# A minibinder against a NifU C-terminal domain

Our target is the NIF system FeS cluster assembly NifU C-terminal domain-containing protein from Peptoniphilus indolicus.

Target sequence: MSDKDLNIRVEDFIKSKVEPIISSHGGKINIKSIEDGVVTIALAGNCSYCPSAQITTEEIVKSKVVEEFKGEIIDVRLYTDISDKMWEYAKTFLRHE

The binder is a helical protein of 85 residues.

Starting design: SLEKMEKEGPTPKEIFEEIMRIKEAARKSKKLLEIPLRDAKRLARIHSRFAKKNAGASEKKRENIKLLHKLIINLYQFIKERMNN

Here is the predicted structure of the unmutated complex.
């Protein structure tokens, strides 16, 4: 099985079975990557500015996806673009260091 | 504190300081990660209310809120990764 085949199956499952569960809150799920059994997602729409909604949605998506793809997918994670340099920037900006 | 921020509303500095406290607690603990995870989720709720209340704020304040949002998600993922290992 190629990684492309798994990506297609996971995306189809998320769009058909998982997004309807969260769409009443205006959320959309974007798959950023699938690497080593870990699906990385970003949330778009009304959930994109609310970390508590993102966390709750990640937990729902993880439960559904890991169960459906048992043995192929081991985790679902939220995409972040924060690096160690971004952490140092935040310290300087917020703490004046 | 989380309790103070819930009662009185947070500042961006208070949110950042709490992110760092929870991250350090999670870094030091191998067995009690449920506590930092619960605290991170509580902080996420506090921030979500703060962001909603400040949707009309200045561009600078909105950018700080977006940065704190990303840091909270990063904190949550850091704790979850440690719990799985």
């Amino acid at each position: 099985m190629s990684d492309k085949d798994l990506n297609i199956r996971v995306e189809d499952f998320i769009k058909s079975k998982v997004e309807p569960i969260i769409s009443s809150h205006g959320g959309k799920i974007n798959i950023k990557s699938i690497e080593d059994g870990v699906v990385t997602i970003a949330l778009a729409g009304n959930c994109s500015y609310c970390p508590s909604a993102q966390i709750t949605t990640e937990e729902i998506v993880k439960s559904k996806v890991v169960e459906e793809f048992k043995g192929e997918i081991i985790d679902v994670r939220l995409y972040t673009d924060i690096s160690d340099k971004m952490w140092e920037y935040a310290k300087t900006f917020l703490r004046h260091e | 504190s989380l309790e103070k921020m819930e009662k009185e509303g947070p500042t961006p500095k208070e949110i950042f300081e709490e992110i760092m406290r929870i991250k350090e607690a999670a870094r030091k603990s191998k067995k009690l990660l449920e506590i930092p995870l619960r605290d991170a989720k509580r902080l996420a709720r506090i921030h979500s209310r703060f962001a909603k209340k400040n949707a009309g704020a200045s561009e600078k304040k909105r950018e700080n809120i977006k940065l704190l949002h990303k840091l909270i998600i990063n904190l949550y993922q850091f704790i979850k990764e440690r719990m799985n290992n």

Think of the target's site in three parts: a loop and helix start running from C47 to I55, a neighboring surface with E58, E59 and the strand around L78, and a largely hydrophobic helix bearing W87, A90, F93 and L94.

All structures and binding effects here are computed, and none has been tested experimentally. Each round makes replacements in the binder and compares the result with the best design so far, which we call the reference.

## The hydrophobic helix and the cysteine loop

Round 1 is F16S+K23Y. According to the prediction, this makes the binder worse at holding the target. In the reference, binder F16 lies against target W87, A90, K91, L94 and R95, while binder K23 only grazes W87. The variant cannot be placed reliably, so its contacts are unknown. Trading a phenyl ring for a small polar group plausibly leaves that surface uncovered, although the tyrosine may contribute too.

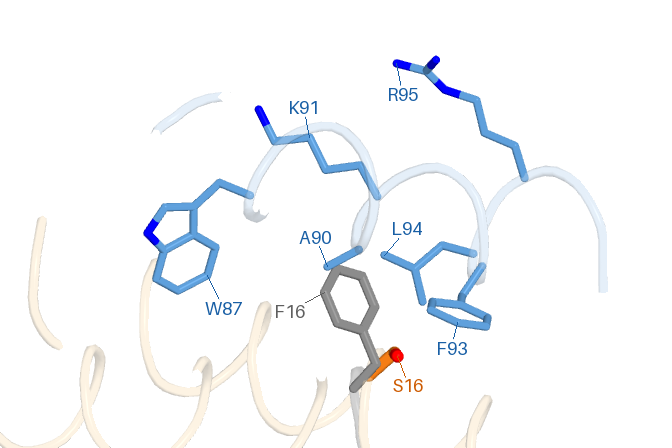
F16S beside target W87, A90 and L94, with the old side chain in gray, the new one in orange and target residues in blue. Throughout, dashed lines are the polar contacts of just the one model drawn; the text follows the consensus of the predictions, so the two can differ.

Round 2 is S48D, and predicted binding moves neither up nor down. Binder S48 touches target C50 and hydrogen-bonds to S52, including its backbone. Aspartate keeps these interactions and adds packing on S52, while binder E81 loses touch with target R77. Either side chain seems able to satisfy this polar spot. We keep the starting design.

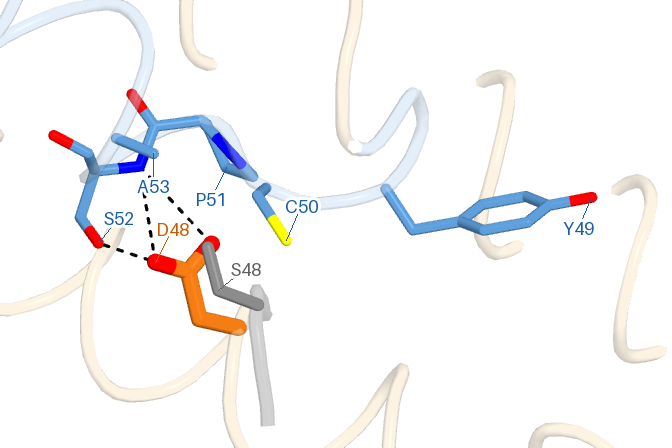
S48D beside target C50, P51, S52 and A53.

In round 3, the H47N+N64R form is predicted to grip the target about as tightly as the reference. Binder H47 rests on target P51, which asparagine hardly reaches. Arginine at 64 retains the contact with target F93 and adds a hydrogen bond to the E97 backbone, and binder P12 also meets F93. Gains and losses may cancel, and neither replacement is kept.

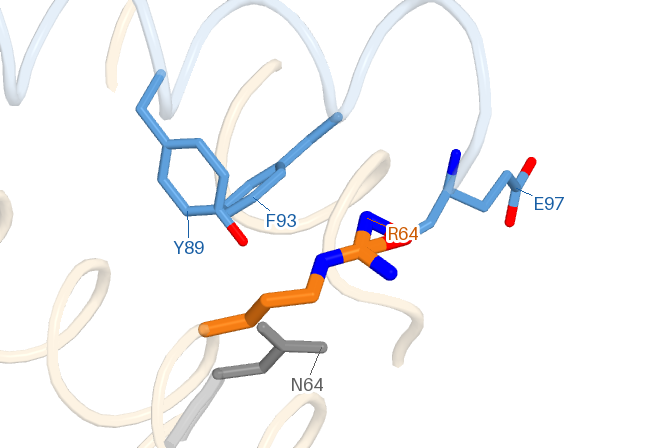
N64R with target Y89, F93 and E97.

## The central face around P51 and I55

With R45K+Y76E in round 4, binding is expected to decrease sharply, and no dependable pose emerges. Binder R45 had rested on target S52. Binder Y76 had packed against I55 and E58 and hydrogen-bonded to E58 and E59. Arginine to lysine is conservative, so suspicion falls on the glutamate, which removes a ring and brings negative charge toward an acidic patch.

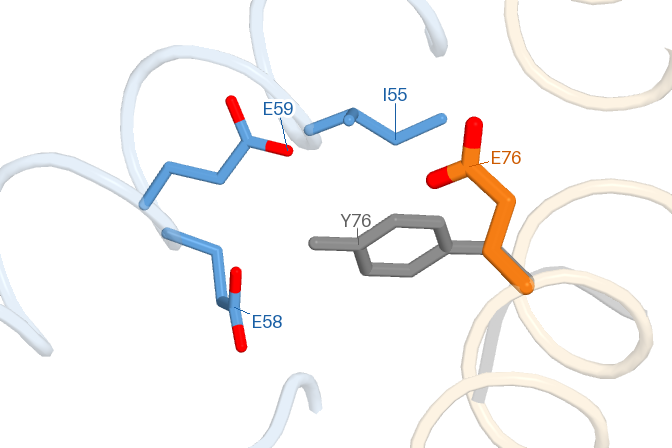
Y76E, laid onto the earlier design's pose, near target I55, E58 and E59.

Round 5, H69L+L71R, makes the binder far worse at holding the target in the model, again with no reliable placement. Binder H69 had nestled among target Y49, C50, P51 and Q54, with a hydrogen bond to Q54 that leucine cannot make. Binder L71 had packed on I82 and W87, an unwelcoming place for arginine's charge. Either change could be responsible.

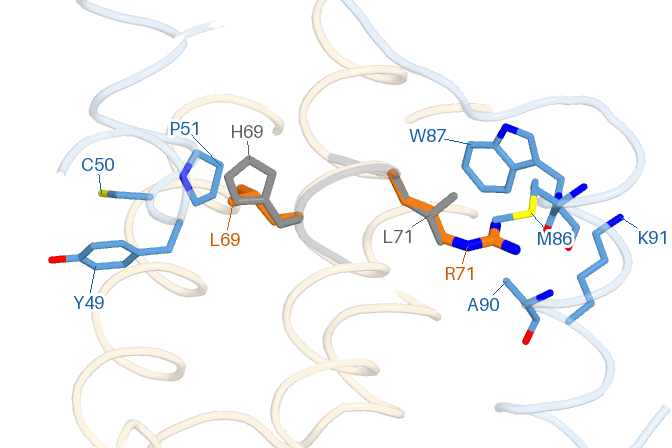
H69L+L71R, laid onto the earlier design's pose, near target Y49, P51 and W87.

## The L94 surface and the start of the S52 helix

For round 6, E17L, the direction of predicted binding is upward. The glutamate had no lasting contact, whereas leucine packs against target L94. Elsewhere, binder K70 reaches target M86 and binder M20 leaves W87. The likely benefit is a wider hydrophobic patch next to binder F16. E17L becomes the reference.

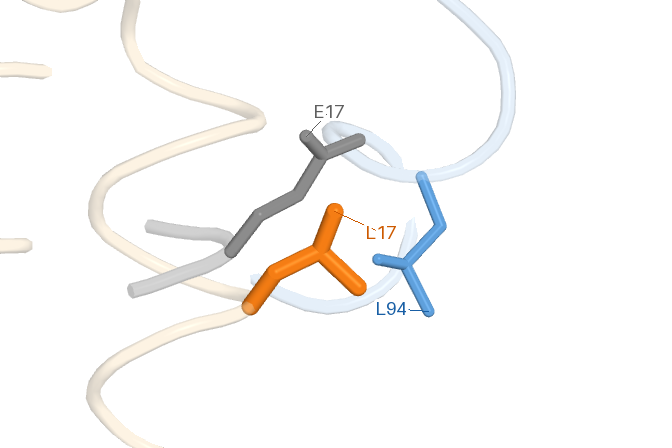
E17L beside target L94.

In round 7, the S48D+E59K form is predicted to grip less tightly. This E59 is the binder's own, and neither it nor the lysine holds a steady contact. D48 stays on target C50 and S52 but loses serine's hydrogen bond to the S52 backbone, while binder K70 gains a salt bridge to target D81. The lost bond may matter, but this pair cannot tell us.

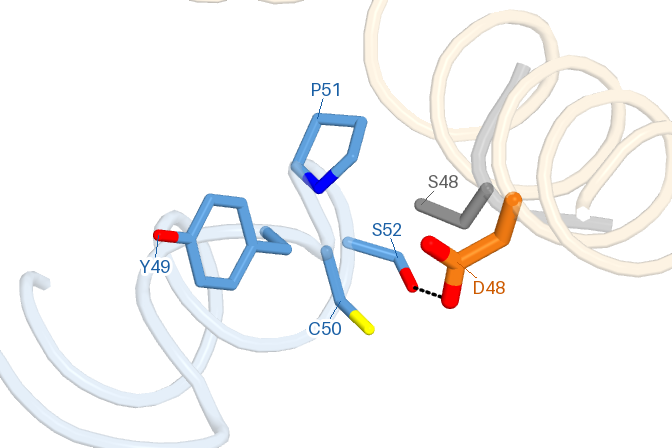
S48D with target Y49, C50, P51 and S52.

Round 8 puts S48D alone on the E17L reference, and binding is expected to decrease. This time the backbone hydrogen bond survives, so losing it cannot be the whole story. Binder K70 leaves target M86, but the contacts offer no clear explanation. Notice that a replacement that was neutral on the starting design is now unfavorable.

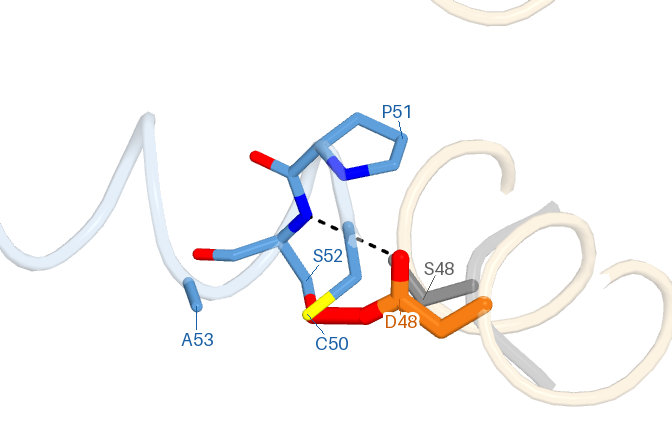
S48D near target C50, P51, S52 and A53.

Round 9 is A44I, which the prediction says makes the binder much worse at holding the target. Binder A44 sits directly against target P51 and S52, and with isoleucine no trustworthy pose is found. We can infer a snug fit, with room for a methyl group but not for a branched side chain.

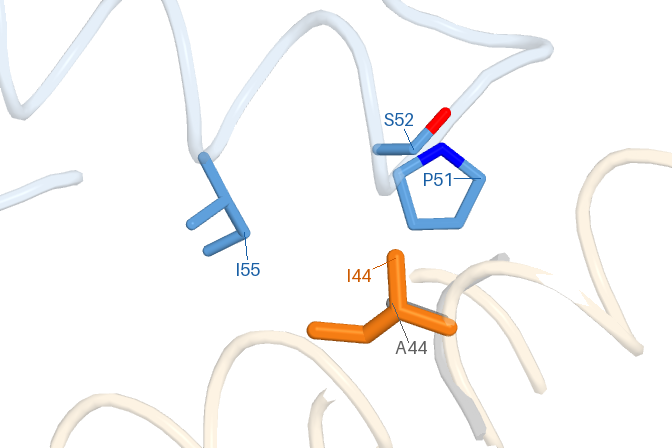
A44I beside target P51, S52 and I55.

## The acidic patch and the W87 side

Round 10, Y76N+K80Y, sends predicted binding steeply downward. Binder Y76 had covered target I55, E58 and L78 and hydrogen-bonded to E58; asparagine keeps only I55. Tyrosine at 80 removes a positive charge near target K62 and hydrogen-bonds to E59, but binder K41, K70 and I73 each lose some packing. As in round 4, losing the ring at 76 is a plausible cause.

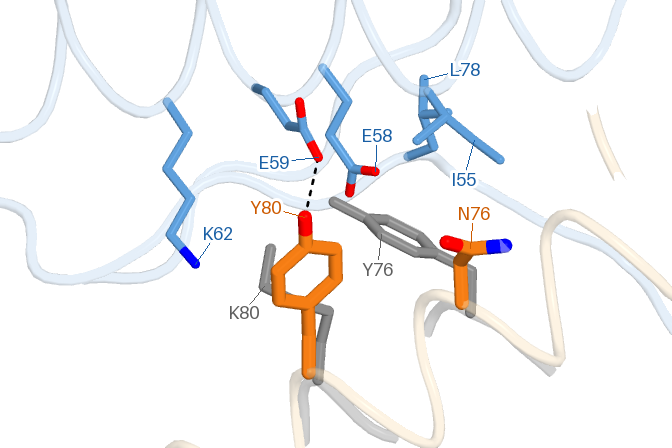
Y76N+K80Y with target I55, E58, E59, K62 and L78.

In round 11, the P12E+F16Y form is modeled as gripping less tightly. Binder position 12 only brushes the target with either residue. Tyrosine at 16 keeps target A90, K91 and L94 but loses W87 and F93. Binder L67 also leaves M86, though K70 pairs with D81. Perhaps the added hydroxyl keeps the ring from settling into this hydrophobic surface.

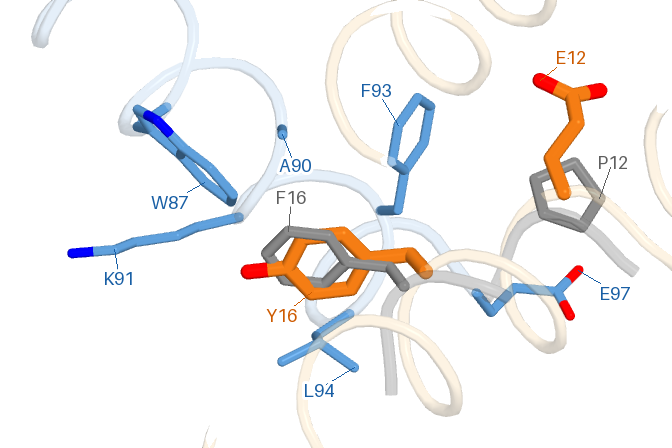
F16Y and P12E near target W87, A90, F93, L94 and E97.

Once we make F16Q+I73T in round 12, binding is expected to fall far below the reference, and the pose becomes uncertain. Binder F16 had covered the W87 helix, and binder I73 had filled the space among target P51, Q54, I55, L78 and T80. Both replacements are more polar, so two hydrophobic anchors probably weaken together.

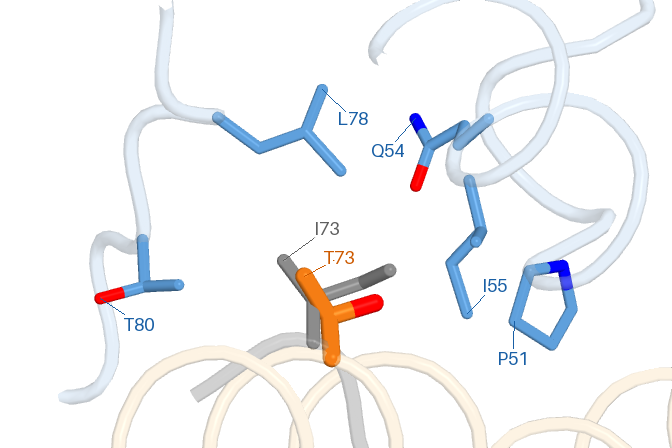
I73T among target P51, Q54, I55, L78 and T80.

Round 13, N74Q+K80Q, leaves the binder worse at holding the target, according to the prediction. Binder N74 touched target I82; the longer glutamine adds hydrogen bonds to the I82 backbone and to W87. Q80 removes the like charge near target K62 and scarcely touches anything. Binder M20, K66 and K70 gain contacts too. These apparent gains do not explain the outcome, and the E17L design remains our reference.

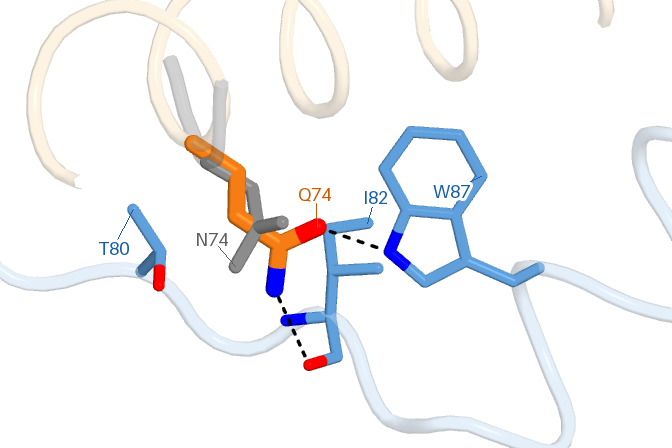
N74Q with target T80, I82 and W87.

## The Y49 loop and the target's tail

For round 14, S48D+G56K, predicted binding goes up. D48 now packs on target C50, P51 and S52 and hydrogen-bonds to the backbone of both S52 and A53. That is attractive chemistry, because the start of a helix exposes amide groups that suit a carboxylate. Binder H47 and A51 engage target Y49, while K41, H69 and K70 each give up some packing.

Position 56 makes no steady contact as glycine or lysine. Yet G56K is all that separates this variant from round 8, so it may help indirectly, perhaps by steadying the binder's helix. We carry both replacements forward.

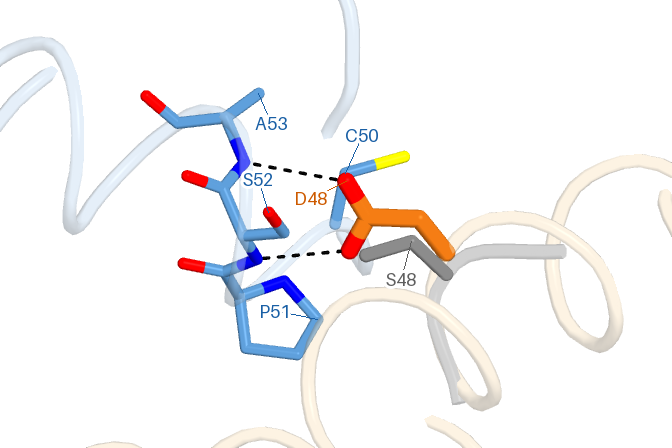
S48D against target C50, P51, S52 and A53.

In round 15, the T11S+P36D form is predicted to grip more tightly. Neither position holds a steady contact before or after, but binder K13 gains a salt bridge to target E97. A subtle shift in the binder's helices could be responsible, though we cannot say which replacement matters. This variant becomes the reference.

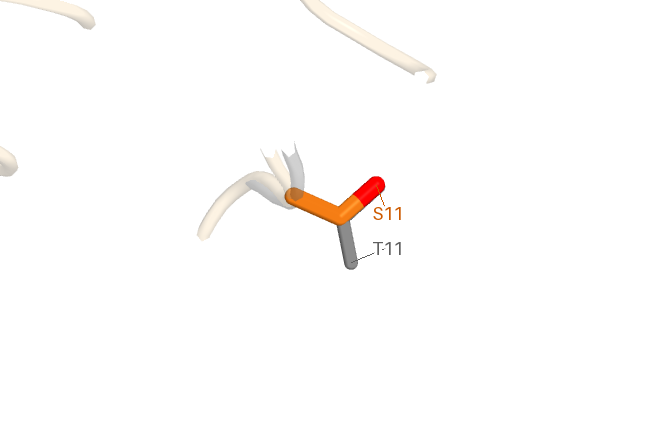
T11S, with no target residue close enough to be drawn.

With K13Y+K41R in round 16, binding is expected to decrease greatly. Tyrosine at 13 still packs on target F93 and L94 but cannot form the salt bridge to E97. Arginine at 41 preserves the one to target E59. Binder M20 and K23 gain contact with W87, while K52, L68 and Y76 lose packing. The missing charge pair is a candidate cause, but the wider rearrangement may matter as much.

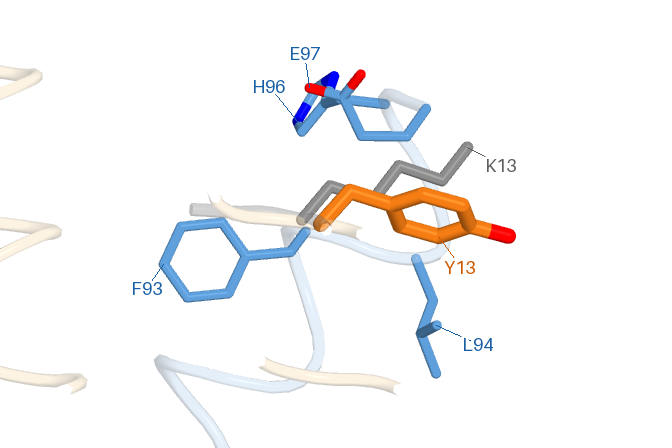
K13Y beside target F93, L94, H96 and E97.

## The P51 contact and the L78 strand

Round 17 is A44W, and the prediction makes this binder far worse at holding the target. Tryptophan reaches target P51, Q54 and I55 but gives up alanine's contact with S52. Binder R45 also leaves S52, and the salt bridges from binder K13 and K41 disappear, despite new interactions with target E58 and T80. Together with A44I, this suggests that bulk here disrupts the fit.

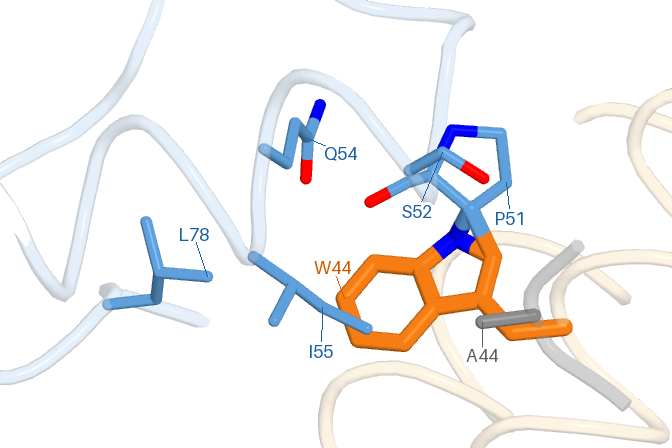
A44W with target P51, S52, Q54, I55 and L78.

For round 18, I65A+Q77E, the predicted direction is upward. Alanine at 65 keeps the contact with target Y49. Binder A55 now reaches Y49 as well, and binder H69 gains packing on target S48 and a hydrogen bond to the C50 backbone, although H47, K52 and Y76 each lose an interaction. Glutamate at 77 retains glutamine's hydrogen bond to the target L78 backbone and adds packing on R77 and L78, at the price of sitting near the like-charged E58. Closer seating of the loop and strand may explain the gain, with the credit unassigned. Both replacements stay.

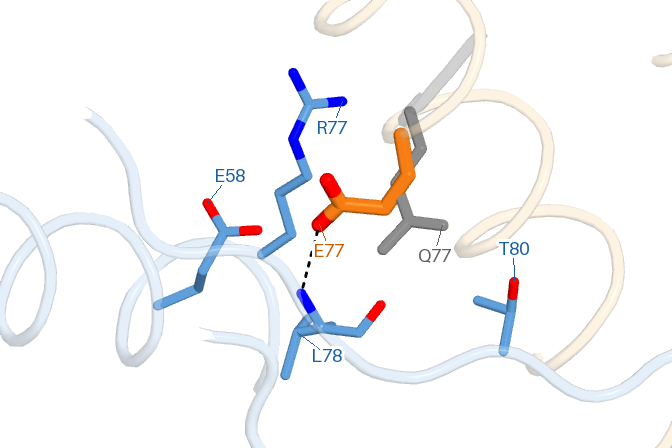
Q77E near target E58, R77, L78 and T80.

## The whole interface

The round 18 design is the best overall, carrying T11S+E17L+P36D+S48D+G56K+I65A+Q77E. Its interface is modeled with confidence, and its predicted binding is far better than at the start.

Final design: SLEKMEKEGPSPKEIFLEIMRIKEAARKSKKLLEIDLRDAKRLARIHDRFAKKNAKASEKKRENAKLLHKLIINLYEFIKERMNN

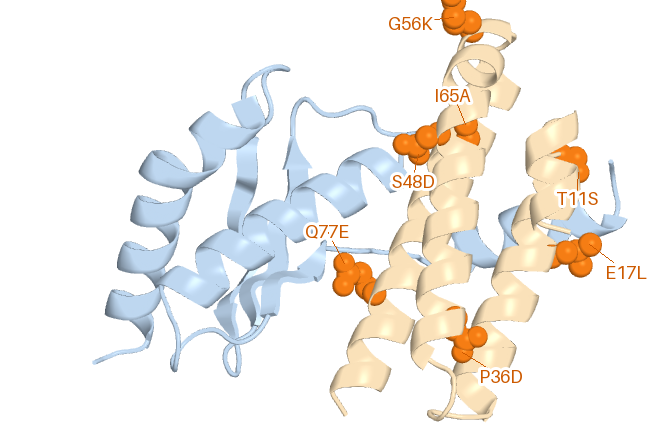
The final complex, with the target in pale blue, the binder in pale orange and side chains that differ from the start as orange spheres.

So what does this target want? The predictions favor hydrophobic cover for its W87 to L94 helix, supplied by binder F16, L17, L67 and L71. Against target P51, they favor a small residue at binder position 44, with H69 engaging the loop and I73 bridging toward L78. Near target E58 and E59, they favor the ring and hydroxyl of Y76, with K41 pairing with E59. Lysine at 13 suits the region near target E97. Aspartate at 48 is favored only in company with K56, while A65 and E77 are supported as a pair, as are S11 and D36.

The clearest thing to avoid is bulk at 44, where single replacements isolate the effect. Paired replacements also argue against added polarity at 16, 71 and 73, and against giving up H69 or Y76. Above all, the predictions favor preserving the fit of the whole interface, since new hydrogen bonds alone do not guarantee a better design.